# Minibinder variants against a bacterial thiamine-binding domain protein

The target was a bacterial protein containing a thiamine-binding protein domain. Its site was a largely helical, alanine-rich surface that also carried serines and charged residues.

Target sequence: MLAEIQVSPRPSGTDDDRYAHVDAAIAVIESSGLVHEVGAMGTTVQGSPDEIWPLLRAVHEATLAAGADGVTSVIKVGQARGDAGPSILDLVGKFRRGSGECAPAAD

Starting 70-residue minibinder: GRLRSRESYYTEEQALEMMLRFFRSNNLENASRERMVQTVRILLAALLGVDPNDEELIQEEADRVRRALQ

The predicted pose of the binder on its target:
């Protein structure tokens, strides 16, 4: 199962640490031990359904626990029957090696 | 267990292992007491729903984490 979560806490942090509340959400993901990738628009996490669903709640609530007055989160999930869906590497590895050519991309 | 302030998807043992993993992965084993306490405050609230103002409980769990990291 794959999930992507983008948290948008209000405020994003404190005067001393402008992204403290966002960093709290990332801390929860890192503490899970799940395969993940931090992207510009959110963080993708890979795991079983029983690992992912509780994690999504904890990530969202971490921002409030850190001191945010509110949070809006965008969550996207993908799941295949029998957990047969693609991995993070299956999806991004193709783009990191270039466009499926025999020759490497020109610099 | 003693960390049962509200419903959560994680057990106390799961949350402890998750916190230890976070500290080791971020090289925080030798962080200042203040930094360890603040990190534990955030993680306990998120993972177990512990009140982030329950200072006595948070200090106690930070000490437990420190001992476990040895």
């Amino acid at each position: 199962m794959l999930a992507e979560i983008q948290v948008s806490p209000r405020p994003s942090g404190t005067d001393d640490d402008r992204y403290a509340h966002v960093d709290a959400a990332i801390a929860v993901i890192e503490s899970s031990g799940l395969v993940h990738e931090v992207g510009a628009m959110g963080t993708t996490v890979q795991g079983s359904p029983d690992e992912i669903w509780p994690l999504l709640r904890a990530v969202h609530e971490a921002t409030l626990a850190a001191g945010a007055d509110g949070v809006t989160s965008v969550i996207k999930v993908g799941q295949a029957r029998g957990d047969a869906g693609p991995s993070i590497l299956d999806l991004v590895g193709k783009f990191r090696r270039g466009s499926g050519e025999c020759a490497p991309a020109a610099d | 267990g003693r960390l049962r302030s509200r419903e959560s998807y994680y057990t106390e043992e799961q949350a402890l292992e998750m916190m230890l993993r976070f500290f080791r992965s971020n090289n925080l084993e030798n962080a200042s007491r203040e930094r360890m306490v603040q990190t534990v405050r955030i993680l306990l609230a998120a993972l177990l729903g512990v009140d982030p103002n329950d200072e006595e409980l948070i200090q106690e769990e930070a000490d437990r984490v420190r001992r476990a990291l040895q």

All structures were computed, and every outcome was a prediction drawn from a modeled interface, not a measurement. Each mutant was made from and compared with the incumbent, the best design so far. Replacements always refer to the binder.

## The first helix and surrounding positions

Met18His changed a first-helix methionine that lay against target Ser31 and Ser32. The mutant was predicted to bind more loosely than the incumbent. It could not be placed reliably on the target; the shorter, more polar histidine may have fitted less well than flexible methionine.

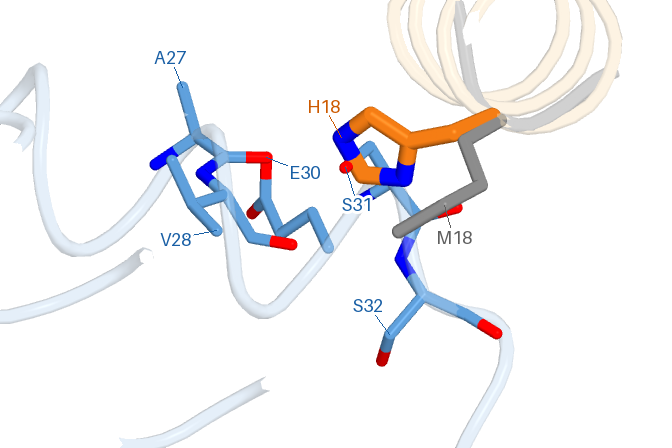
Met18His near target Ser31 and Ser32, with the old side chain gray, the new one orange and target residues blue. These views use one predicted model apiece and draw its polar contacts as dashes; a bond that most other predictions lack is treated as absent in the text.

Phe22Trp + Ile42Arg altered a first-helix ring touching target Ala27, Glu30 and Ser31, and a second-helix residue touching target Ala24 and Ala66. The pair was predicted to reduce binding. No dependable complex emerged, and either the larger ring or a charge among alanines could have been responsible.

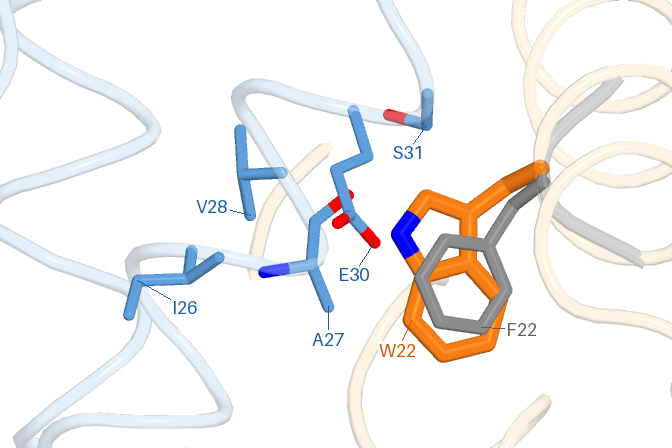
Phe22Trp beside target Ala27, Glu30 and Ser31.

Thr11Ser + Val50Ile + Val65Ile changed two loop residues and one in the third helix, none in steady contact with the target. Modeled binding was essentially unaffected, and the incumbent stayed. The new side chains also lacked steady contacts, consistent with conservative changes outside the interface.

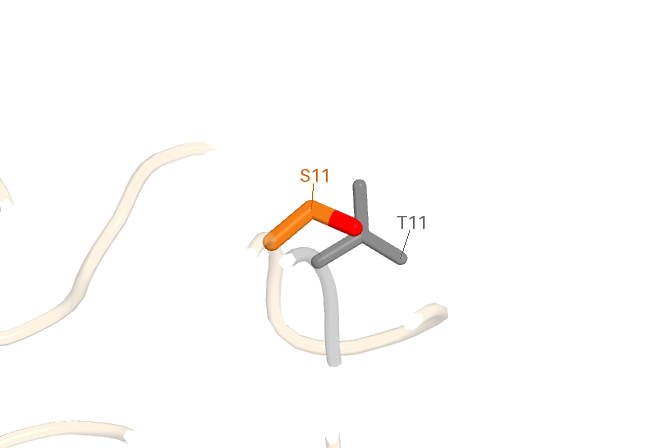
Thr11Ser, with no target residue near enough to draw.

Arg21Tyr + Phe22Leu replaced the ring at 22 and its neighboring arginine, which hydrogen-bonded to the backbone of target Ser31 and Ser32 and rested against Ser32 and Gly33. The predicted effect was weaker binding. The new contacts were uncertain, but losing arginine's hydrogen-bond donors or the flat aromatic face could have mattered.

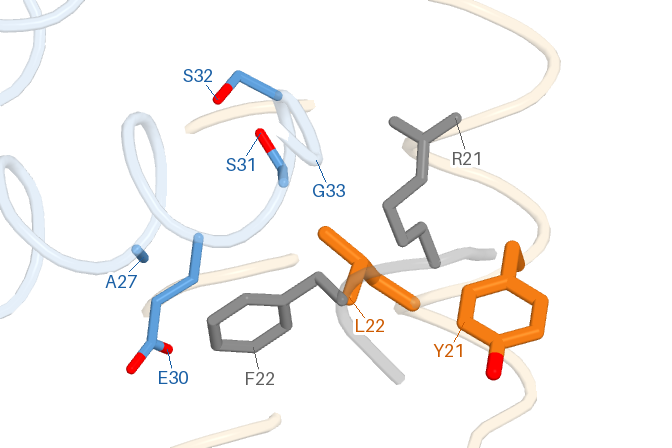
Arg21Tyr + Phe22Leu near target Ala27 and Glu30 through Gly33.

Tyr10Phe + Arg21Phe changed that arginine and a loop tyrosine that met target Pro54 and hydrogen-bonded to the backbone of Leu55. This was a predicted loss for binding. The geometry was unresolved, although neither phenylalanine side chain could have supplied the former hydrogen bonds.

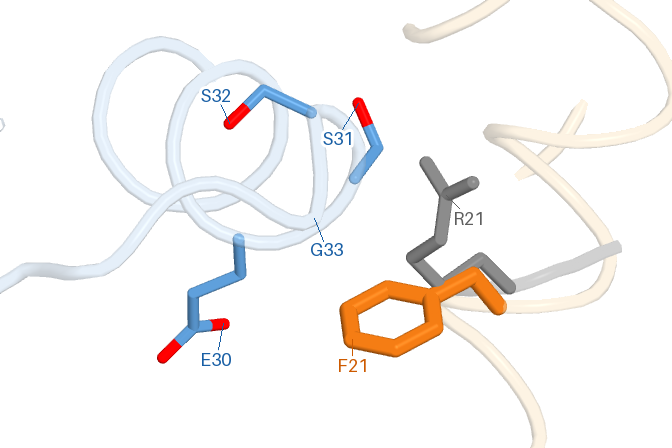
Arg21Phe near target Ser31, Ser32 and Gly33.

Phe22Tyr added a hydroxyl to the ring lying on target Ala27, Glu30 and Ser31. This mutant was predicted to bind far more tightly, and it became the incumbent. Tyrosine touched the same residues, so the contacts did not explain the gain. Its hydroxyl may have suited the partly polar surroundings, though no new hydrogen bond appeared.

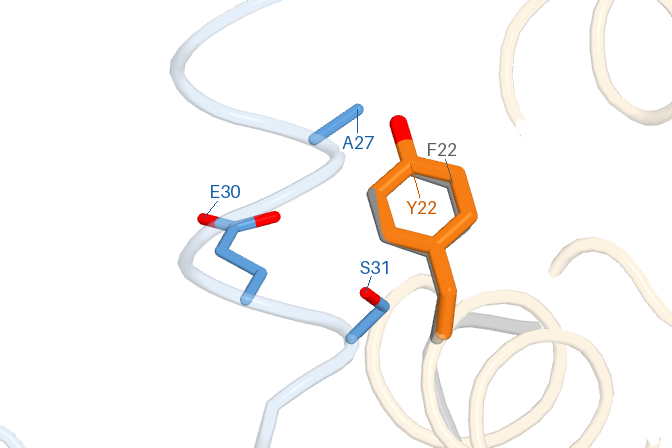
Phe22Tyr beside target Ala27, Glu30 and Ser31.

## The second helix and the patch around target Val28

Tyr22Phe + Leu43Met + Ala46Leu removed that hydroxyl and changed two second-helix residues, Leu43 on target Val28 and Ala46 on target Ala62. The computed consequence for complex formation was a large loss. No binding mode was well supported. The reversion alone might have accounted for this, leaving the other replacements' effects unknown.

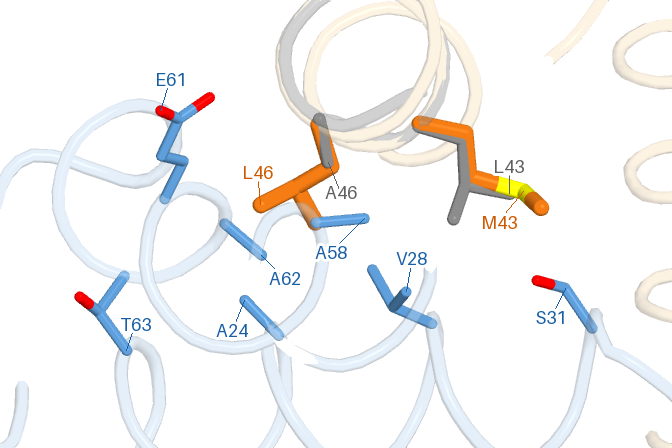
Leu43Met + Ala46Leu near target Val28, Ala58 and Ala62.

Leu47Val shortened a second-helix side chain that only grazed target Val28, Ser31 and Ala58. It was predicted to reduce binding sharply. The mutant had no reliable placement, and such light contacts did not explain the size of the loss. Leucine's particular shape may have supported the binder's own packing.

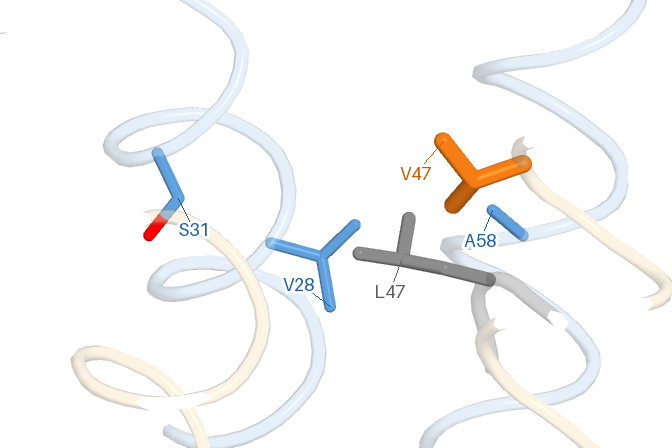
Leu47Val near target Val28, Ser31 and Ala58.

Tyr22Phe + Leu43Phe removed the hydroxyl from the ring on target Ala27, Glu30 and Ser31, and replaced the leucine on target Val28. Modeled binding was greatly enhanced, and both replacements were carried forward. Phe22 kept the same partners, Phe43 spanned target Ala27, Val28 and Ser31, and binder Ile42 gained contact with target Ala62. The new incumbent differed from the start only by Leu43Phe, which therefore earned the credit. Its broad ring probably covered these small side chains more fully.

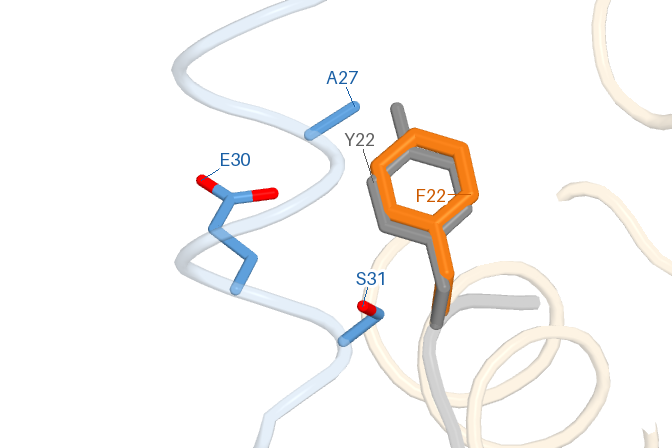
Tyr22Phe beside target Ala27, Glu30 and Ser31.

## The alanine-rich surface and its polar rim

Arg6Phe + Asn26Gly + Ile42Arg changed a loop arginine salt-bridged to target Glu61 but near the like-charged Arg57, an asparagine hydrogen-bonded to target Glu30, and the isoleucine on target Ala24, Ala62 and Ala66. The predicted effect was much weaker binding. New contacts could not be assigned; lost polar links and a charge on a nonpolar patch were both plausible causes.

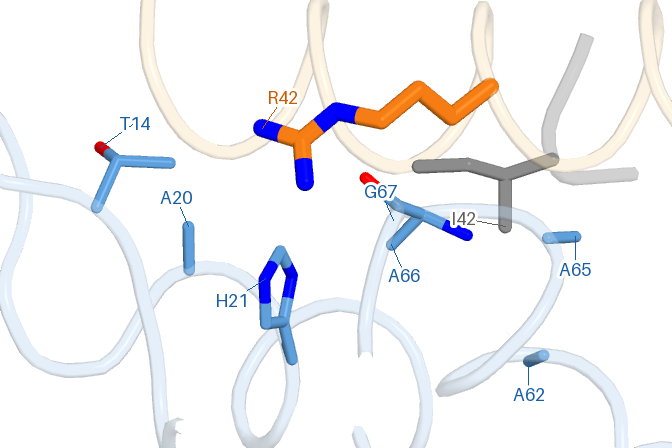
Ile42Arg near target Ala62, Ala65 and Ala66.

Tyr9Ile + Arg21Ile + Ile42Trp replaced a loop tyrosine on target Pro54, the arginine bonded to the backbone of target Ser31, and the same isoleucine. The combination was a large predicted loss for binding. The complex was poorly defined, perhaps because tryptophan crowded the alanines or the arginine's hydrogen bond was gone.

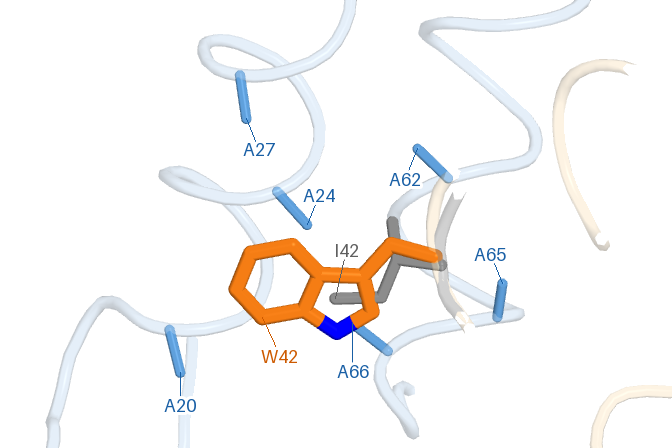
Ile42Trp near target Ala24, Ala62 and Ala66.

Glu7Asp + Arg41Ile + Leu47Phe altered marginal contacts: Glu7 with target Arg57, Arg41 with target Ala65, and Leu47 with target Val28 and Ala58. The mutant was expected to bind far more loosely than the incumbent. Its orientation was uncertain and the old contacts offered little explanation, although the result again fitted a need for leucine's shape at 47.

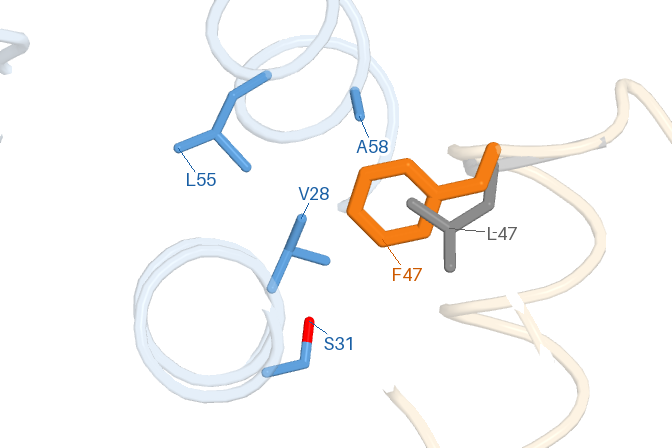
Leu47Phe near target Val28, Leu55 and Ala58.

Phe43Asp exchanged the ring on target Ala27, Val28 and Ser31 for a short acidic side chain. The computed consequence was a large loss of binding. No trustworthy arrangement remained. Aspartate presumably gave up nonpolar coverage while bringing a charge that was costly to remove from water.

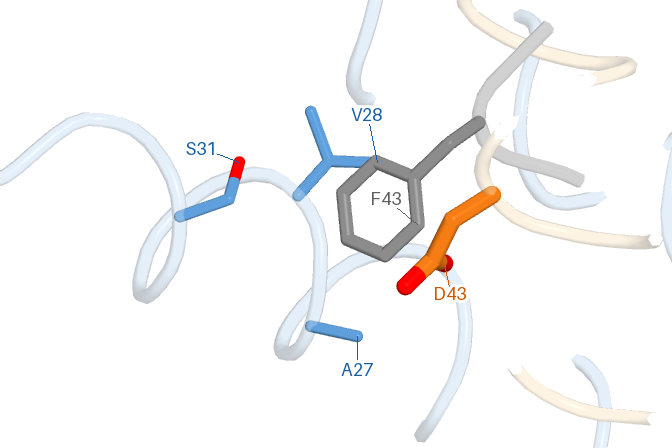
Phe43Asp beside target Ala27, Val28 and Ser31.

Gln38Asp + Ala45Phe changed second-helix residues that brushed target Ala66 and Ala65, respectively. The pair was predicted to reduce binding greatly. The interface could not be modeled with confidence; phenylalanine may have lacked room, or aspartate may have been a poor substitute for the longer, neutral glutamine.

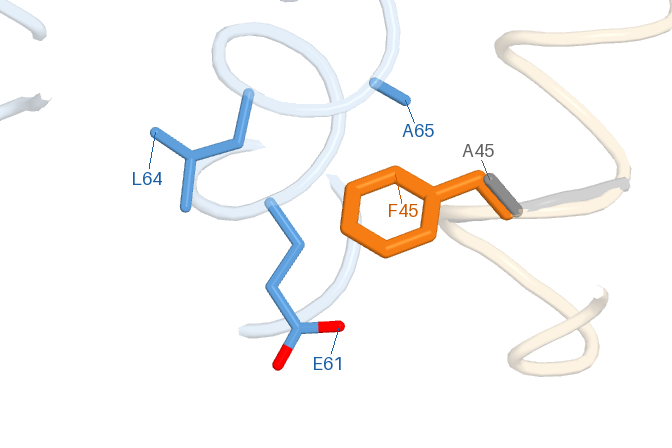
Ala45Phe near target Glu61, Leu64 and Ala65.

## The aromatic contacts and the N-terminal loop

Arg21Lys + Phe43Tyr altered the arginine along target Ser31 to Gly33 and the ring over target Ala27, Val28 and Ser31. Modeled binding was strongly diminished. Although both replacements were conservative, no clear binding mode survived. Lysine may have failed to reproduce arginine's hydrogen bonding, or the hydroxyl may have been buried without a partner.

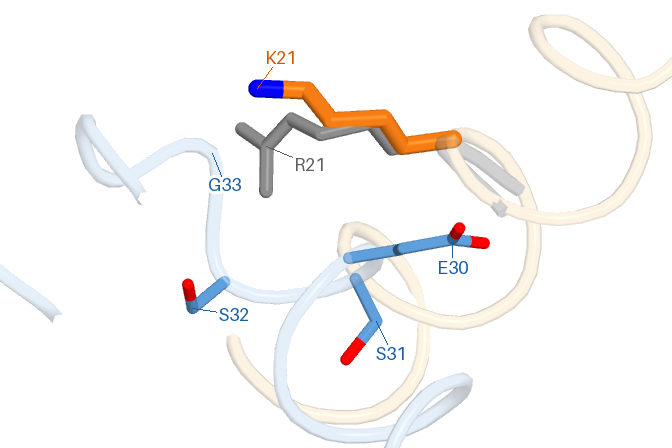
Arg21Lys near target Ser31, Ser32 and Gly33.

Tyr9Leu + Phe22Trp + Ala46Met changed the tyrosine on target Pro54, the ring on target Ala27, Glu30 and Ser31, and the alanine against target Ala58 and Ala62. Predicted binding became much weaker. The new contacts were undetermined, but extra bulk at 22 or 46 could have held the helices off the target.

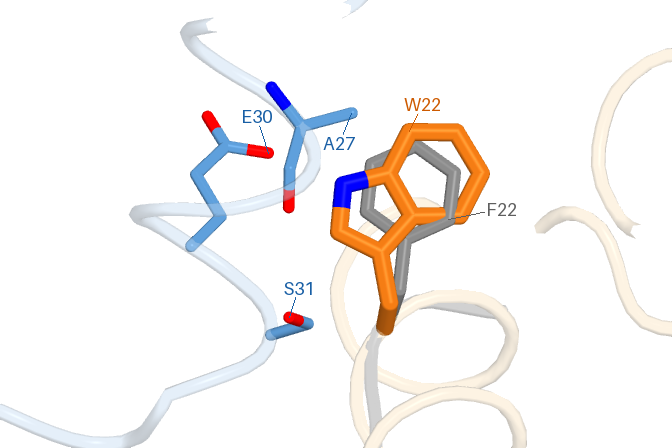
Phe22Trp near target Ala27, Glu30 and Ser31.

Arg6Trp + Phe22His + Phe43Asn replaced the arginine paired with target Glu61 and both rings touching target Ala27 and Ser31. This was a large predicted loss. The binder could not be positioned reliably, possibly reflecting reduced hydrophobic coverage, the missing salt bridge, or both.

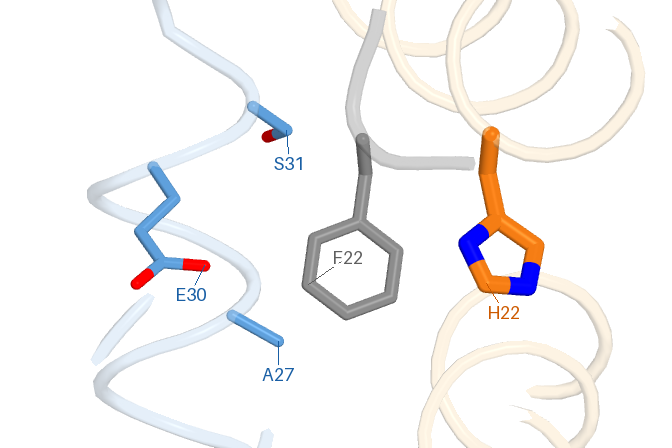
Phe22His beside target Ala27, Glu30 and Ser31.

Tyr10Ser + Phe22Leu + Ala46Phe changed the tyrosine at target Pro54 and Leu55, the ring beside target Glu30, and the alanine facing target Ala58 and Ala62. The mutant was predicted to bind far more loosely. No convincing complex was obtained. Serine may have fallen short of the target backbone, leucine may have covered less surface, or phenylalanine may have crowded the helices.

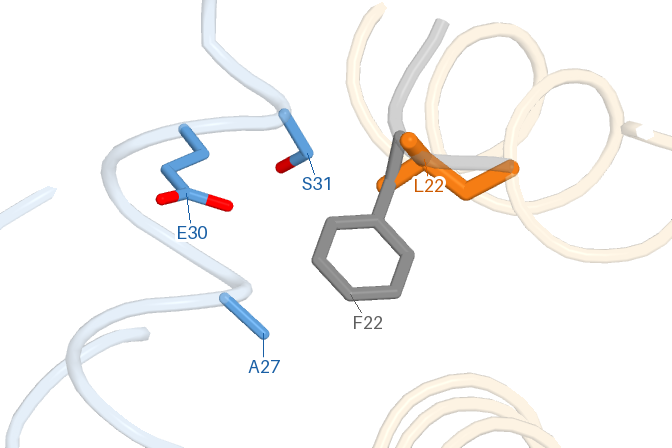
Phe22Leu beside target Ala27, Glu30 and Ser31.

Glu7Asp + Tyr9Val + Phe22Tyr altered the glutamate grazing target Arg57, the tyrosine on target Pro54, and the ring on target Ala27, Glu30 and Ser31. The computed consequence was a gain in binding, and all three replacements were kept. Each new residue retained its predecessor's partners, while binder Arg21 gained contact with target Ala106. The earlier Phe22Tyr result made that replacement a plausible contributor, but its share here was not isolated.

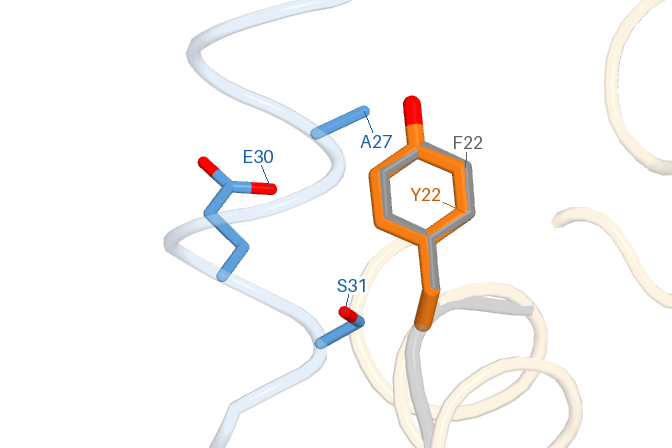
Phe22Tyr near target Ala27, Glu30 and Ser31.

## The whole interface

The best design carried Glu7Asp + Tyr9Val + Phe22Tyr + Leu43Phe. It was predicted to bind far better than the start, with a confidently modeled interface.

Final sequence: GRLRSRDSVYTEEQALEMMLRYFRSNNLENASRERMVQTVRIFLAALLGVDPNDEELIQEEADRVRRALQ

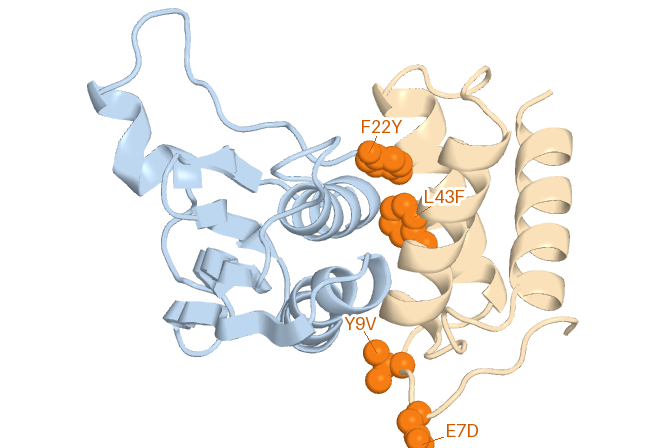
The final complex, with the target pale blue, the binder pale orange and side chains that differ from the start as orange spheres.

The predictions favored two aromatic binder residues: phenylalanine at 43 over target Ala27, Val28 and Ser31, and tyrosine at 22 over target Ala27, Glu30 and Ser31. Alongside them, nonpolar Ile42 and small Ala46 met the target's alanines. Met18, on the target's serines, and Leu47, despite its light contact, each outperformed the one alternative tested alone.

Around this core, binder Tyr10, Arg21 and Gln38 hydrogen-bonded to the target backbone at Leu55, Ser31 and Ala66, respectively, and binder Asn26 to target Glu30. Valine sufficed at binder position 9 against target Pro54.

The predictions disfavored aspartate at 43. Less certainly, because the replacements came in combinations, they also disfavored charge or bulk at 42, larger residues at 45 and 46, tryptophan, histidine or leucine at 22, and changes to the hydrogen-bonding residues. Overall, they favored a binder that covered the target's small side chains with closely fitted rings and aliphatic groups while keeping hydrogen bonds at the rim.